Designing a minibinder against phosphoglycolate phosphatase

How does a binder cover a greasy patch that is surrounded by charges? This site on phosphoglycolate phosphatase from Spirochaetota mixes alanine, valine and leucine with lysines and acidic residues. Burying the hydrocarbon generally pays, but the charged groups need either water or a partner.

The target sequence is: MKNGFYFDIDGTLLSTKGAGGRSFKKAVLSLFQRIPDWSSIAMAGQLDPGIFRQILLKLNETYTDSLWENFQTLYLDFLAEESQKTASEWIVFEGVREVLENLRNNQIPIFLLTGNIQKGAFIKLETLSLAHYFDWENSVFGDDGKEKREELAVILKLKNKDSLHPVIIGDTPDDIKVGKLSGGISIAVSTGLHTHEALQKHAPDYLIKTLEDFPFTVF

The starting design, an 88-residue minibinder that meets the site with two helices, is: MSDRERERERERERRKEQRREEFLTFVGLMFLVFGSKLKSKLEKALERGASFEELERIAEKLGEEMEKLLLEDIRRFRERMEAIEREG

Predicted complex (target, then binder):
Amino acid sequence: MKNGFYFDIDGTLLSTKGAGGRSFKKAVLSLFQRIPDWSSIAMAGQLDPGIFRQILLKLNETYTDSLWENFQTLYLDFLAEESQKTASEWIVFEGVREVLENLRNNQIPIFLLTGNIQKGAFIKLETLSLAHYFDWENSVFGDDGKEKREELAVILKLKNKDSLHPVIIGDTPDDIKVGKLSGGISIAVSTGLHTHEALQKHAPDYLIKTLEDFPFTVF
Amino acid sequence: MSDRERERERERERRKEQRREEFLTFVGLMFLVFGSKLKSKLEKALERGASFEELERIAEKLGEEMEKLLLEDIRRFRERMEAIEREG
Repeated sequence: MKNGFYFDIDGTLLSTKGAGGRSFKKAVLSLFQRIPDWSSIAMAGQLDPGIFRQILLKLNETYTDSLWENFQTLYLDFLAEESQKTASEWIVFEGVREVLENLRNNQIPIFLLTGNIQKGAFIKLETLSLAHYFDWENSVFGDDGKEKREELAVILKLKNKDSLHPVIIGDTPDDIKVGKLSGGISIAVSTGLHTHEALQKHAPDYLIKTLEDFPFTVF
Repeated sequence: MSDRERERERERERRKEQRREEFLTFVGLMFLVFGSKLKSKLEKALERGASFEELERIAEKLGEEMEKLLLEDIRRFRERMEAIEREG
């Protein structure tokens, strides 16, 4: 059985050093002229539409498709602006380019599995010249789901027409859970906000500090 | 039976239980995702004034996708359970 490698973005491949979060917050302020208590909003490991729904609940606003579309437009405009102004602060984590280049050179399928909406994922990855590694049509994005990251395990299986064995690489307990639910392999990296100990509790198949330690010989 | 054999047997049973929980959780998630997809597709079709034949085609196509996914997951669940038995 051939493997397919699914990477999360934030905390796994790259850090926007707060640009993503600032863009989200600017879009909320622009759309509503008020803000929630940001400490009450869970962001790490969540889907963008799930974060948006949390914000609506805290602001006592009713979800509509039109409101979500307006938010996305504002968010993407602010994210593009942030990328132009702060890209020099953004980083690609150690080992990321080497792993992606190795997989590509061996013609191994590379996908995204991310809470980002697709257009946001593109802005982030293109800013750091990473977008070209990935099969965008068969990747899994936050806008494929409605609220919870676990939904992406089902979406992954639906898009997996070649019946590839999923290998899920991410930095959150939610990524580990998606790996388990998809029947695949979970590789947890400690480059995000969660400590080694926090990730270990969720029993990933592999727990590594950075992609420098990617277990090529296992695959 | 030695203490090591007893521990191996307990670990095998723990792995089987974990696989059962994962499988059942996935089945529940599958119905949630497909329910949401069906509702969304039917809403959009009704807004367009779609025929009853189009509504039927939407439901049939989605039902086929769900059935295929479920049967594949059952097959994979069986394979993983059998692998645990062989490792013991």

All structures and binding effects here are computed, and none has been measured. Every substitution is in the binder, and each variant is built on the running best and compared with it.

Q: What do S40D in helix 1 and D73E in helix 2 do?

A: The modelled interaction gets stronger, and both are carried forward. S40 has no steady partner, whereas D40 forms a salt bridge with target K146. E73, one carbon longer than aspartate, turns a marginal contact with target K157 into another salt bridge. Either pairing, or both, could explain the gain.

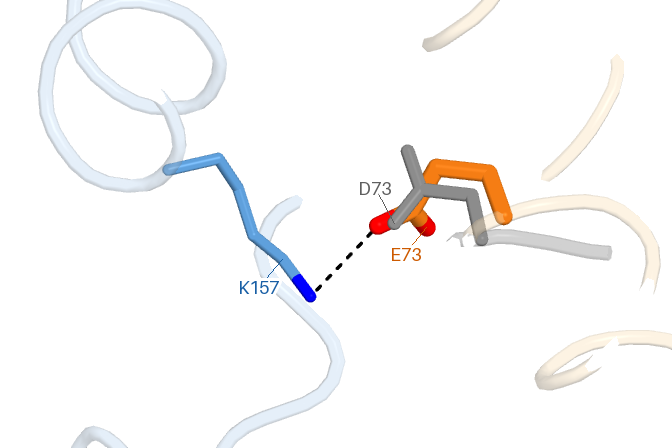
D73E beside target K157, with the old side chain gray, the new one orange and the target residue blue. In every panel, a dashed line is a polar contact in that particular model; the text goes by what most predictions agree on, which may be fewer bonds.

Q: How do E22Y and K37M, both in helix 1, fare?

A: This variant ranks higher and becomes the running best. E22 only grazes target K180 and L181, while Y22 rests against K180. M37 keeps lysine's contact with target L158 but carries no charge, which may suit that nonpolar neighbor. Binder L29 also settles against target L181, and binder R80 hydrogen-bonds to the backbone of target G183.

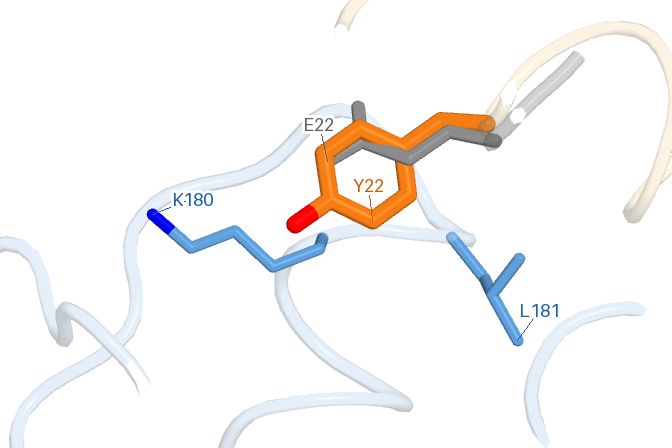
E22Y with target K180 and L181.

Q: What about R19Y in helix 1 with L69N in helix 2?

A: The predicted effect is negative. Y19 loses arginine's faint contact with target K180, and N69 only brushes target L158, where leucine sits snugly. A polar amide is probably a poor replacement in that hydrophobic contact.

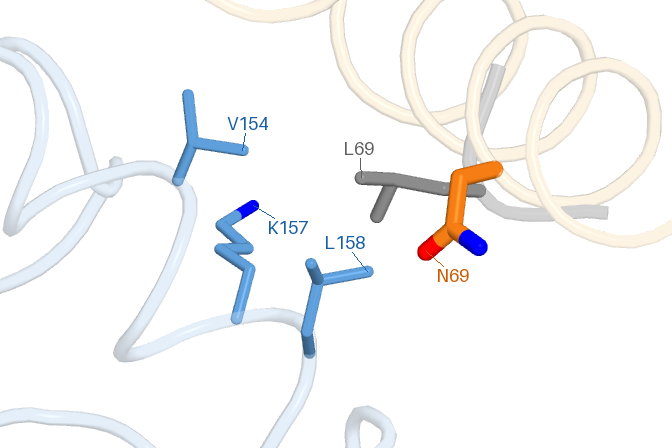
L69N with target V154, K157 and L158.

Q: What happens with two new leucines, V33L and R76L?

A: The variant is inferior by the score. Position 33 keeps target V154 but trades target E151 for I155. L76 removes a positive charge near target K157, which ought to help, yet hardly reaches that lysine. The contacts leave the cause unclear.

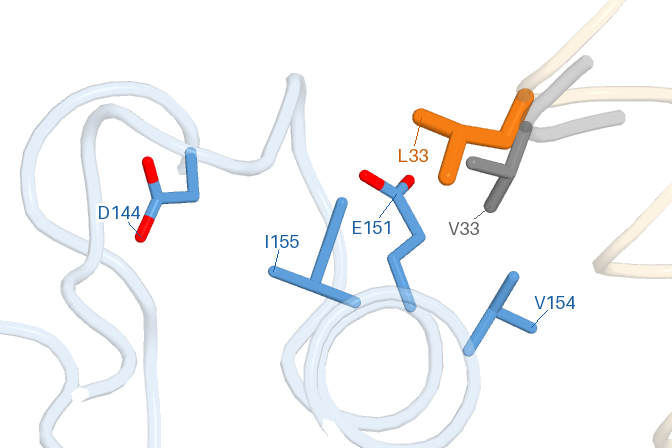
V33L with target E151, V154 and I155.

Q: How does S36P with E73L compare?

A: It ranks far lower. L73 gives up the salt bridge to target K157, and P36 retains little of serine's contact with target K146. Proline may also distort helix 1, so both substitutions are suspects.

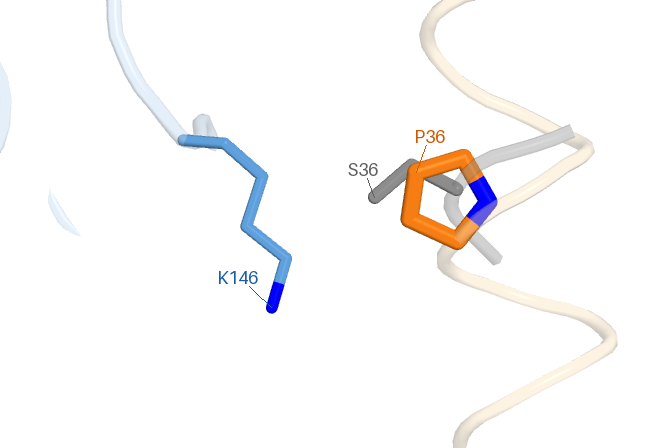
S36P beside target K146.

Q: What follows from F34Y and M37F?

A: The pair is computed to be unfavorable. Y34 lies against target L158 just as phenylalanine does. F37, however, replaces methionine's packing there with glancing contacts to target D144, I155 and L158. A flexible chain may fit better than a rigid ring, though the new hydroxyl at 34 could also cost something.

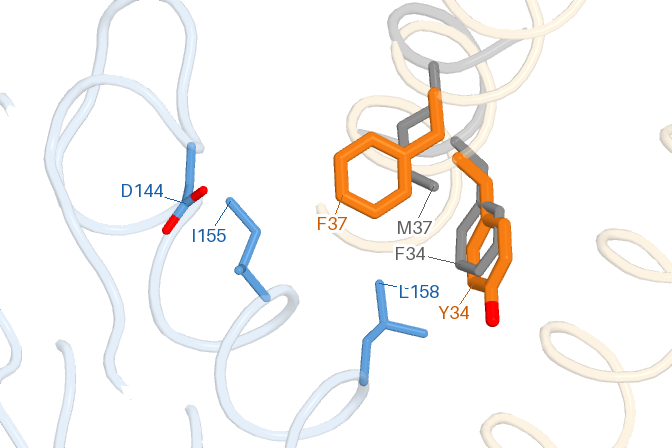
M37F and F34Y with target D144, I155 and L158.

Q: And Y22A together with F26Y?

A: The modelled interaction gets much weaker. A22 loses the packing on target K180. Y26 keeps phenylalanine's contacts with target A153, V154 and K157 and adds L181. The missing ring at 22, a hydroxyl in nonpolar surroundings at 26, or both may be responsible.

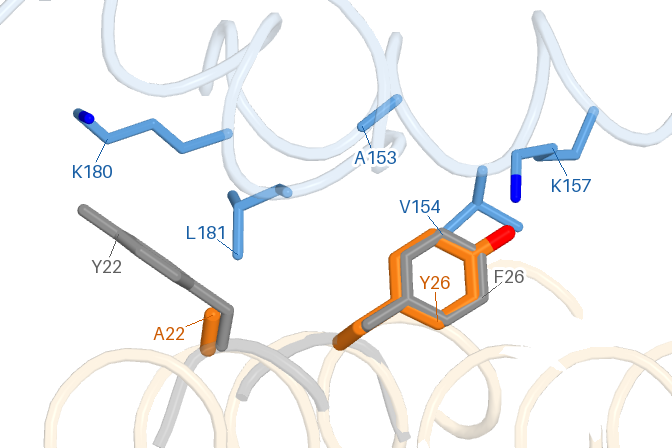
F26Y and Y22A with target A153, V154, K157, K180 and L181.

Q: What is the effect of Y22Q and D40Y?

A: The predicted effect is negative. Q22 merely skims target K180 and L181, and Y40 finds nothing to replace the salt bridge with target K146. Losing these two contacts plausibly accounts for the drop.

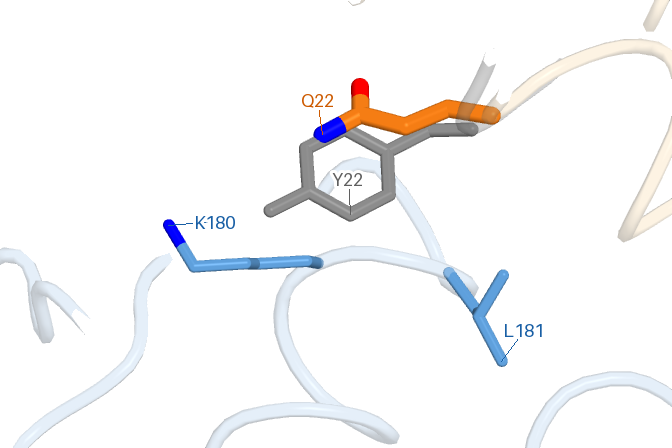
Y22Q with target K180 and L181.

Q: Where do T25I and M30Y, in helix 1, leave the design?

A: It ranks lower. I25 touches target L181 as threonine does, but Y30 loses most of methionine's contact with target V154. Binder F26 also parts from target A153, suggesting that the bulkier side chains disturb nearby packing, despite contacts gained elsewhere.

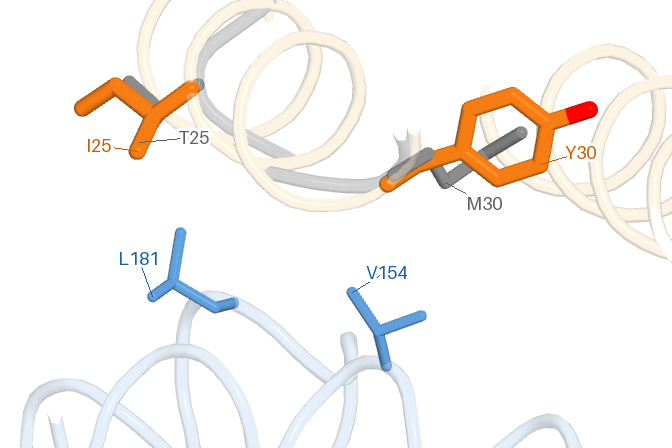
T25I and M30Y with target V154 and L181.

Q: What comes of L29S and R80T?

A: The ranking is essentially unchanged, and the running best stays. S29 keeps target E150 but loses L181, while T80 loses both the hydrogen bond and the packing at target G183. Binder Y22 picks up L181, which may compensate, or the lost contacts may matter little.

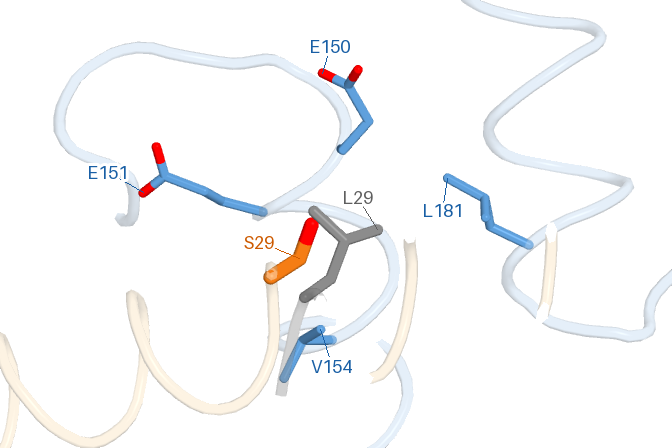
L29S with target E150, E151, V154 and L181.

Q: How do M30L and L69V perform?

A: They are computed to be unfavorable together. L30 adds target L158 to its V154 contact, and V69 adds target K157 to L158. Yet binder F26, L29 and F34 lose target A153, L181 and L158, respectively. The local gains seem to come at the neighbors' expense.

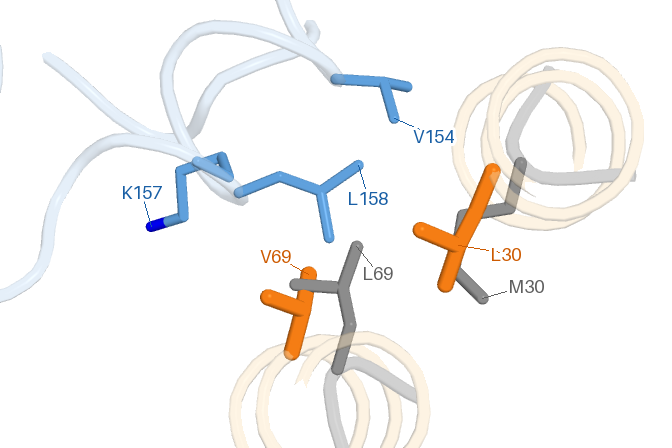
L69V and M30L with target V154, K157 and L158.

Q: What if R80T is paired with V33M?

A: The result is about level by the score, and neither is kept. M33 holds valine's contacts with target E151 and V154 and also reaches I155, while T80 again lets go of target G183. Two neutral variants now suggest that R80 is dispensable.

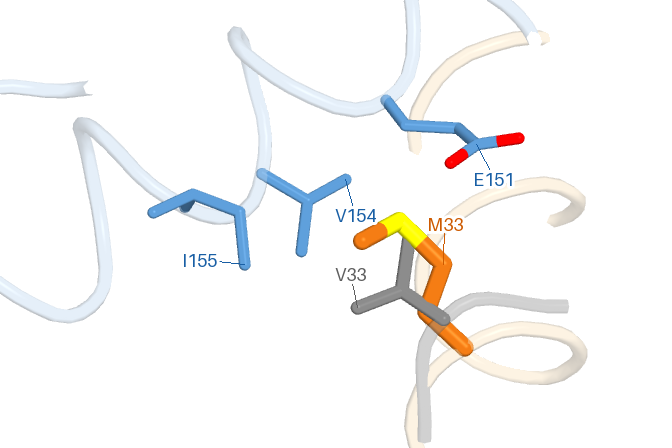
V33M with target E151, V154 and I155.

Q: What do F26E and F34Y do?

A: The predicted effect is strongly negative. The binder can no longer be placed reliably, so its new contacts are unknown. A likely cause is swapping the ring that covers target A153, V154 and K157 for a carboxylate, which is costly to bury, although F34Y may contribute.

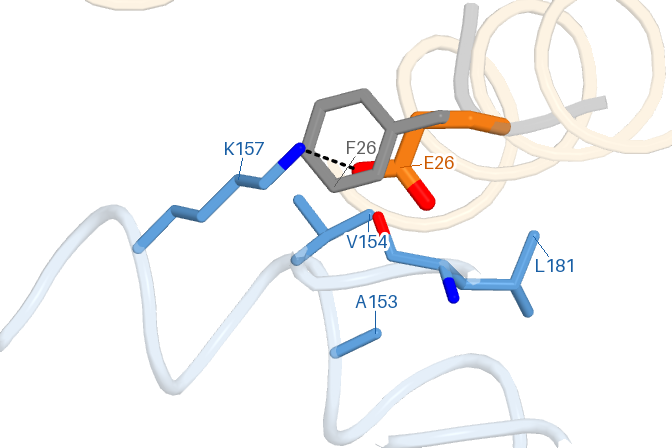
F26E with target A153, V154, K157 and L181.

Q: How about V33I with F34L?

A: The modelled interaction gets weaker. I33 still meets target E151 and V154, and L34 still meets target L158. Binder L29 loses target L181, but that also happens in neutral variants, so the contacts do not explain this result.

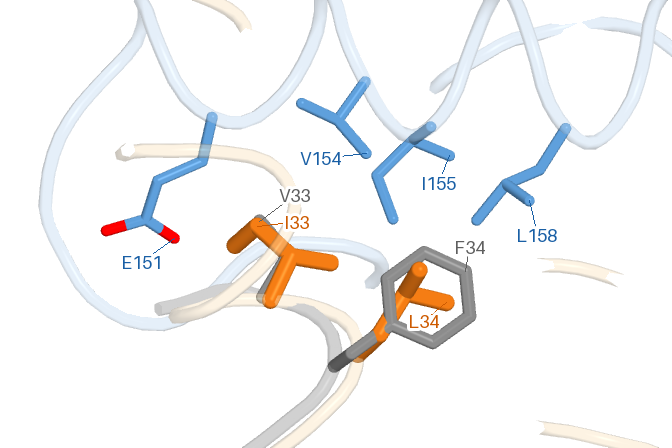
V33I and F34L with target E151, V154, I155 and L158.

Q: What happens when L32K and S36D add charges to helix 1?

A: The variant is superior by the score and becomes the running best. L32 has no steady target contact, but K32 forms a salt bridge with target E151. D36 stays against target K146, as serine does, though it lies near the like charge of E151. The new bridge, perhaps helped by attraction to K146, may outweigh that repulsion.

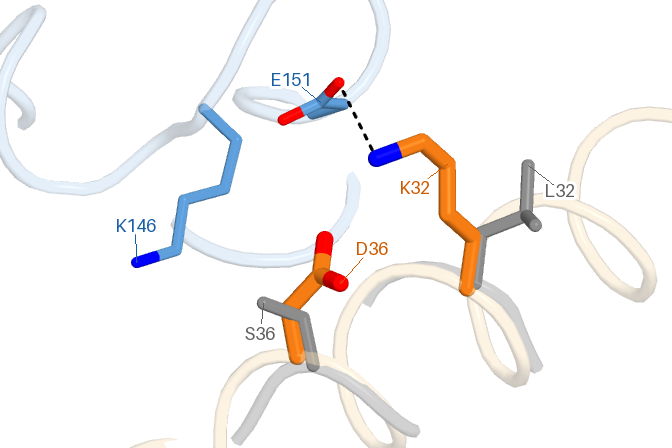
S36D and L32K with target K146 and E151.

Q: How do the aromatic substitutions D40F and E73Y fare?

A: The design ranks lower. The salt bridges to target K146 and K157 both disappear. F40 has no lasting partner, while Y73 hydrogen-bonds to the backbone of target L181. That bond and some extra packing elsewhere apparently cannot replace the charge pairs.

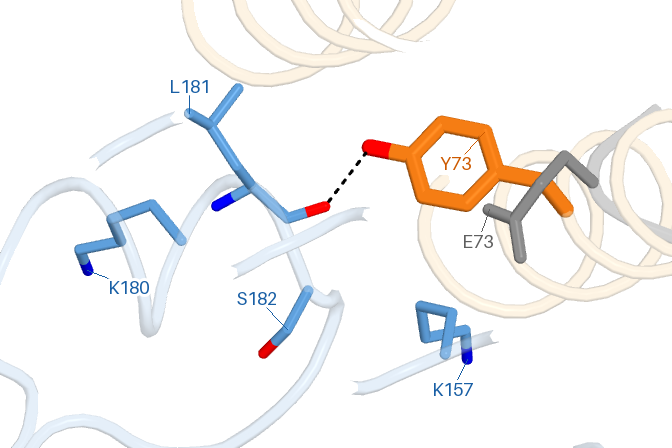
E73Y with target K157, K180, L181 and S182.

Q: What results from E43R in helix 1 and G63L in helix 2?

A: The predicted effect is neutral, and neither is kept. R43 removes a like-charge encounter with target D65 without gaining a partner, so that repulsion may be minor. Position 63 makes no steady target contact before or after.

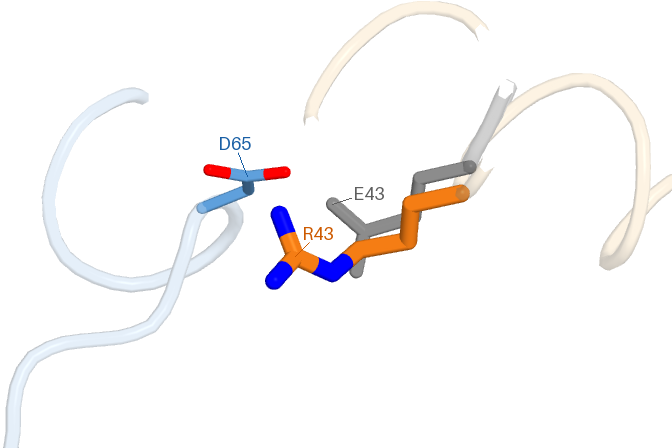
E43R with target D65.

The overall best design carries E22Y, L32K, S36D, K37M, S40D and D73E. It ranks far higher than the start, and its interface is predicted with confidence.

Its sequence is: MSDRERERERERERRKEQRREYFLTFVGLMFKVFGDMLKDKLEKALERGASFEELERIAEKLGEEMEKLLLEEIRRFRERMEAIEREG

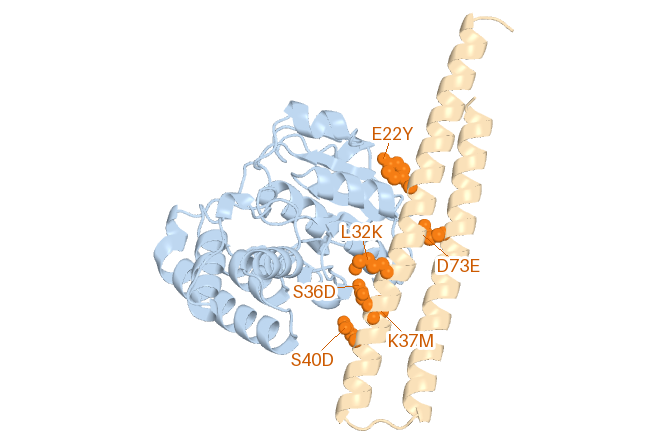
The final complex, with the target pale blue, the binder pale orange and side chains that differ from the start as orange spheres.

What does this target want from a binder? The predictions favor a hydrophobic center, with binder F26 over target A153, V154 and K157, binder M30 and V33 on target V154, and binder F34, M37 and L69 around target L158. At the edges they favor a ring at binder position 22 against target K180, along with complementary charges: binder K32 for target E151, D40 for target K146 and E73 for target K157. Binder positions 29, 43, 63 and 80 appear more tolerant.

Because the substitutions come in pairs, each single preference is an inference. With that caution, the predictions argue against polar groups at 26 or 69, bulky rings at 30 or 37, proline within helix 1, and trading the salt bridges for hydrophobic or aromatic side chains.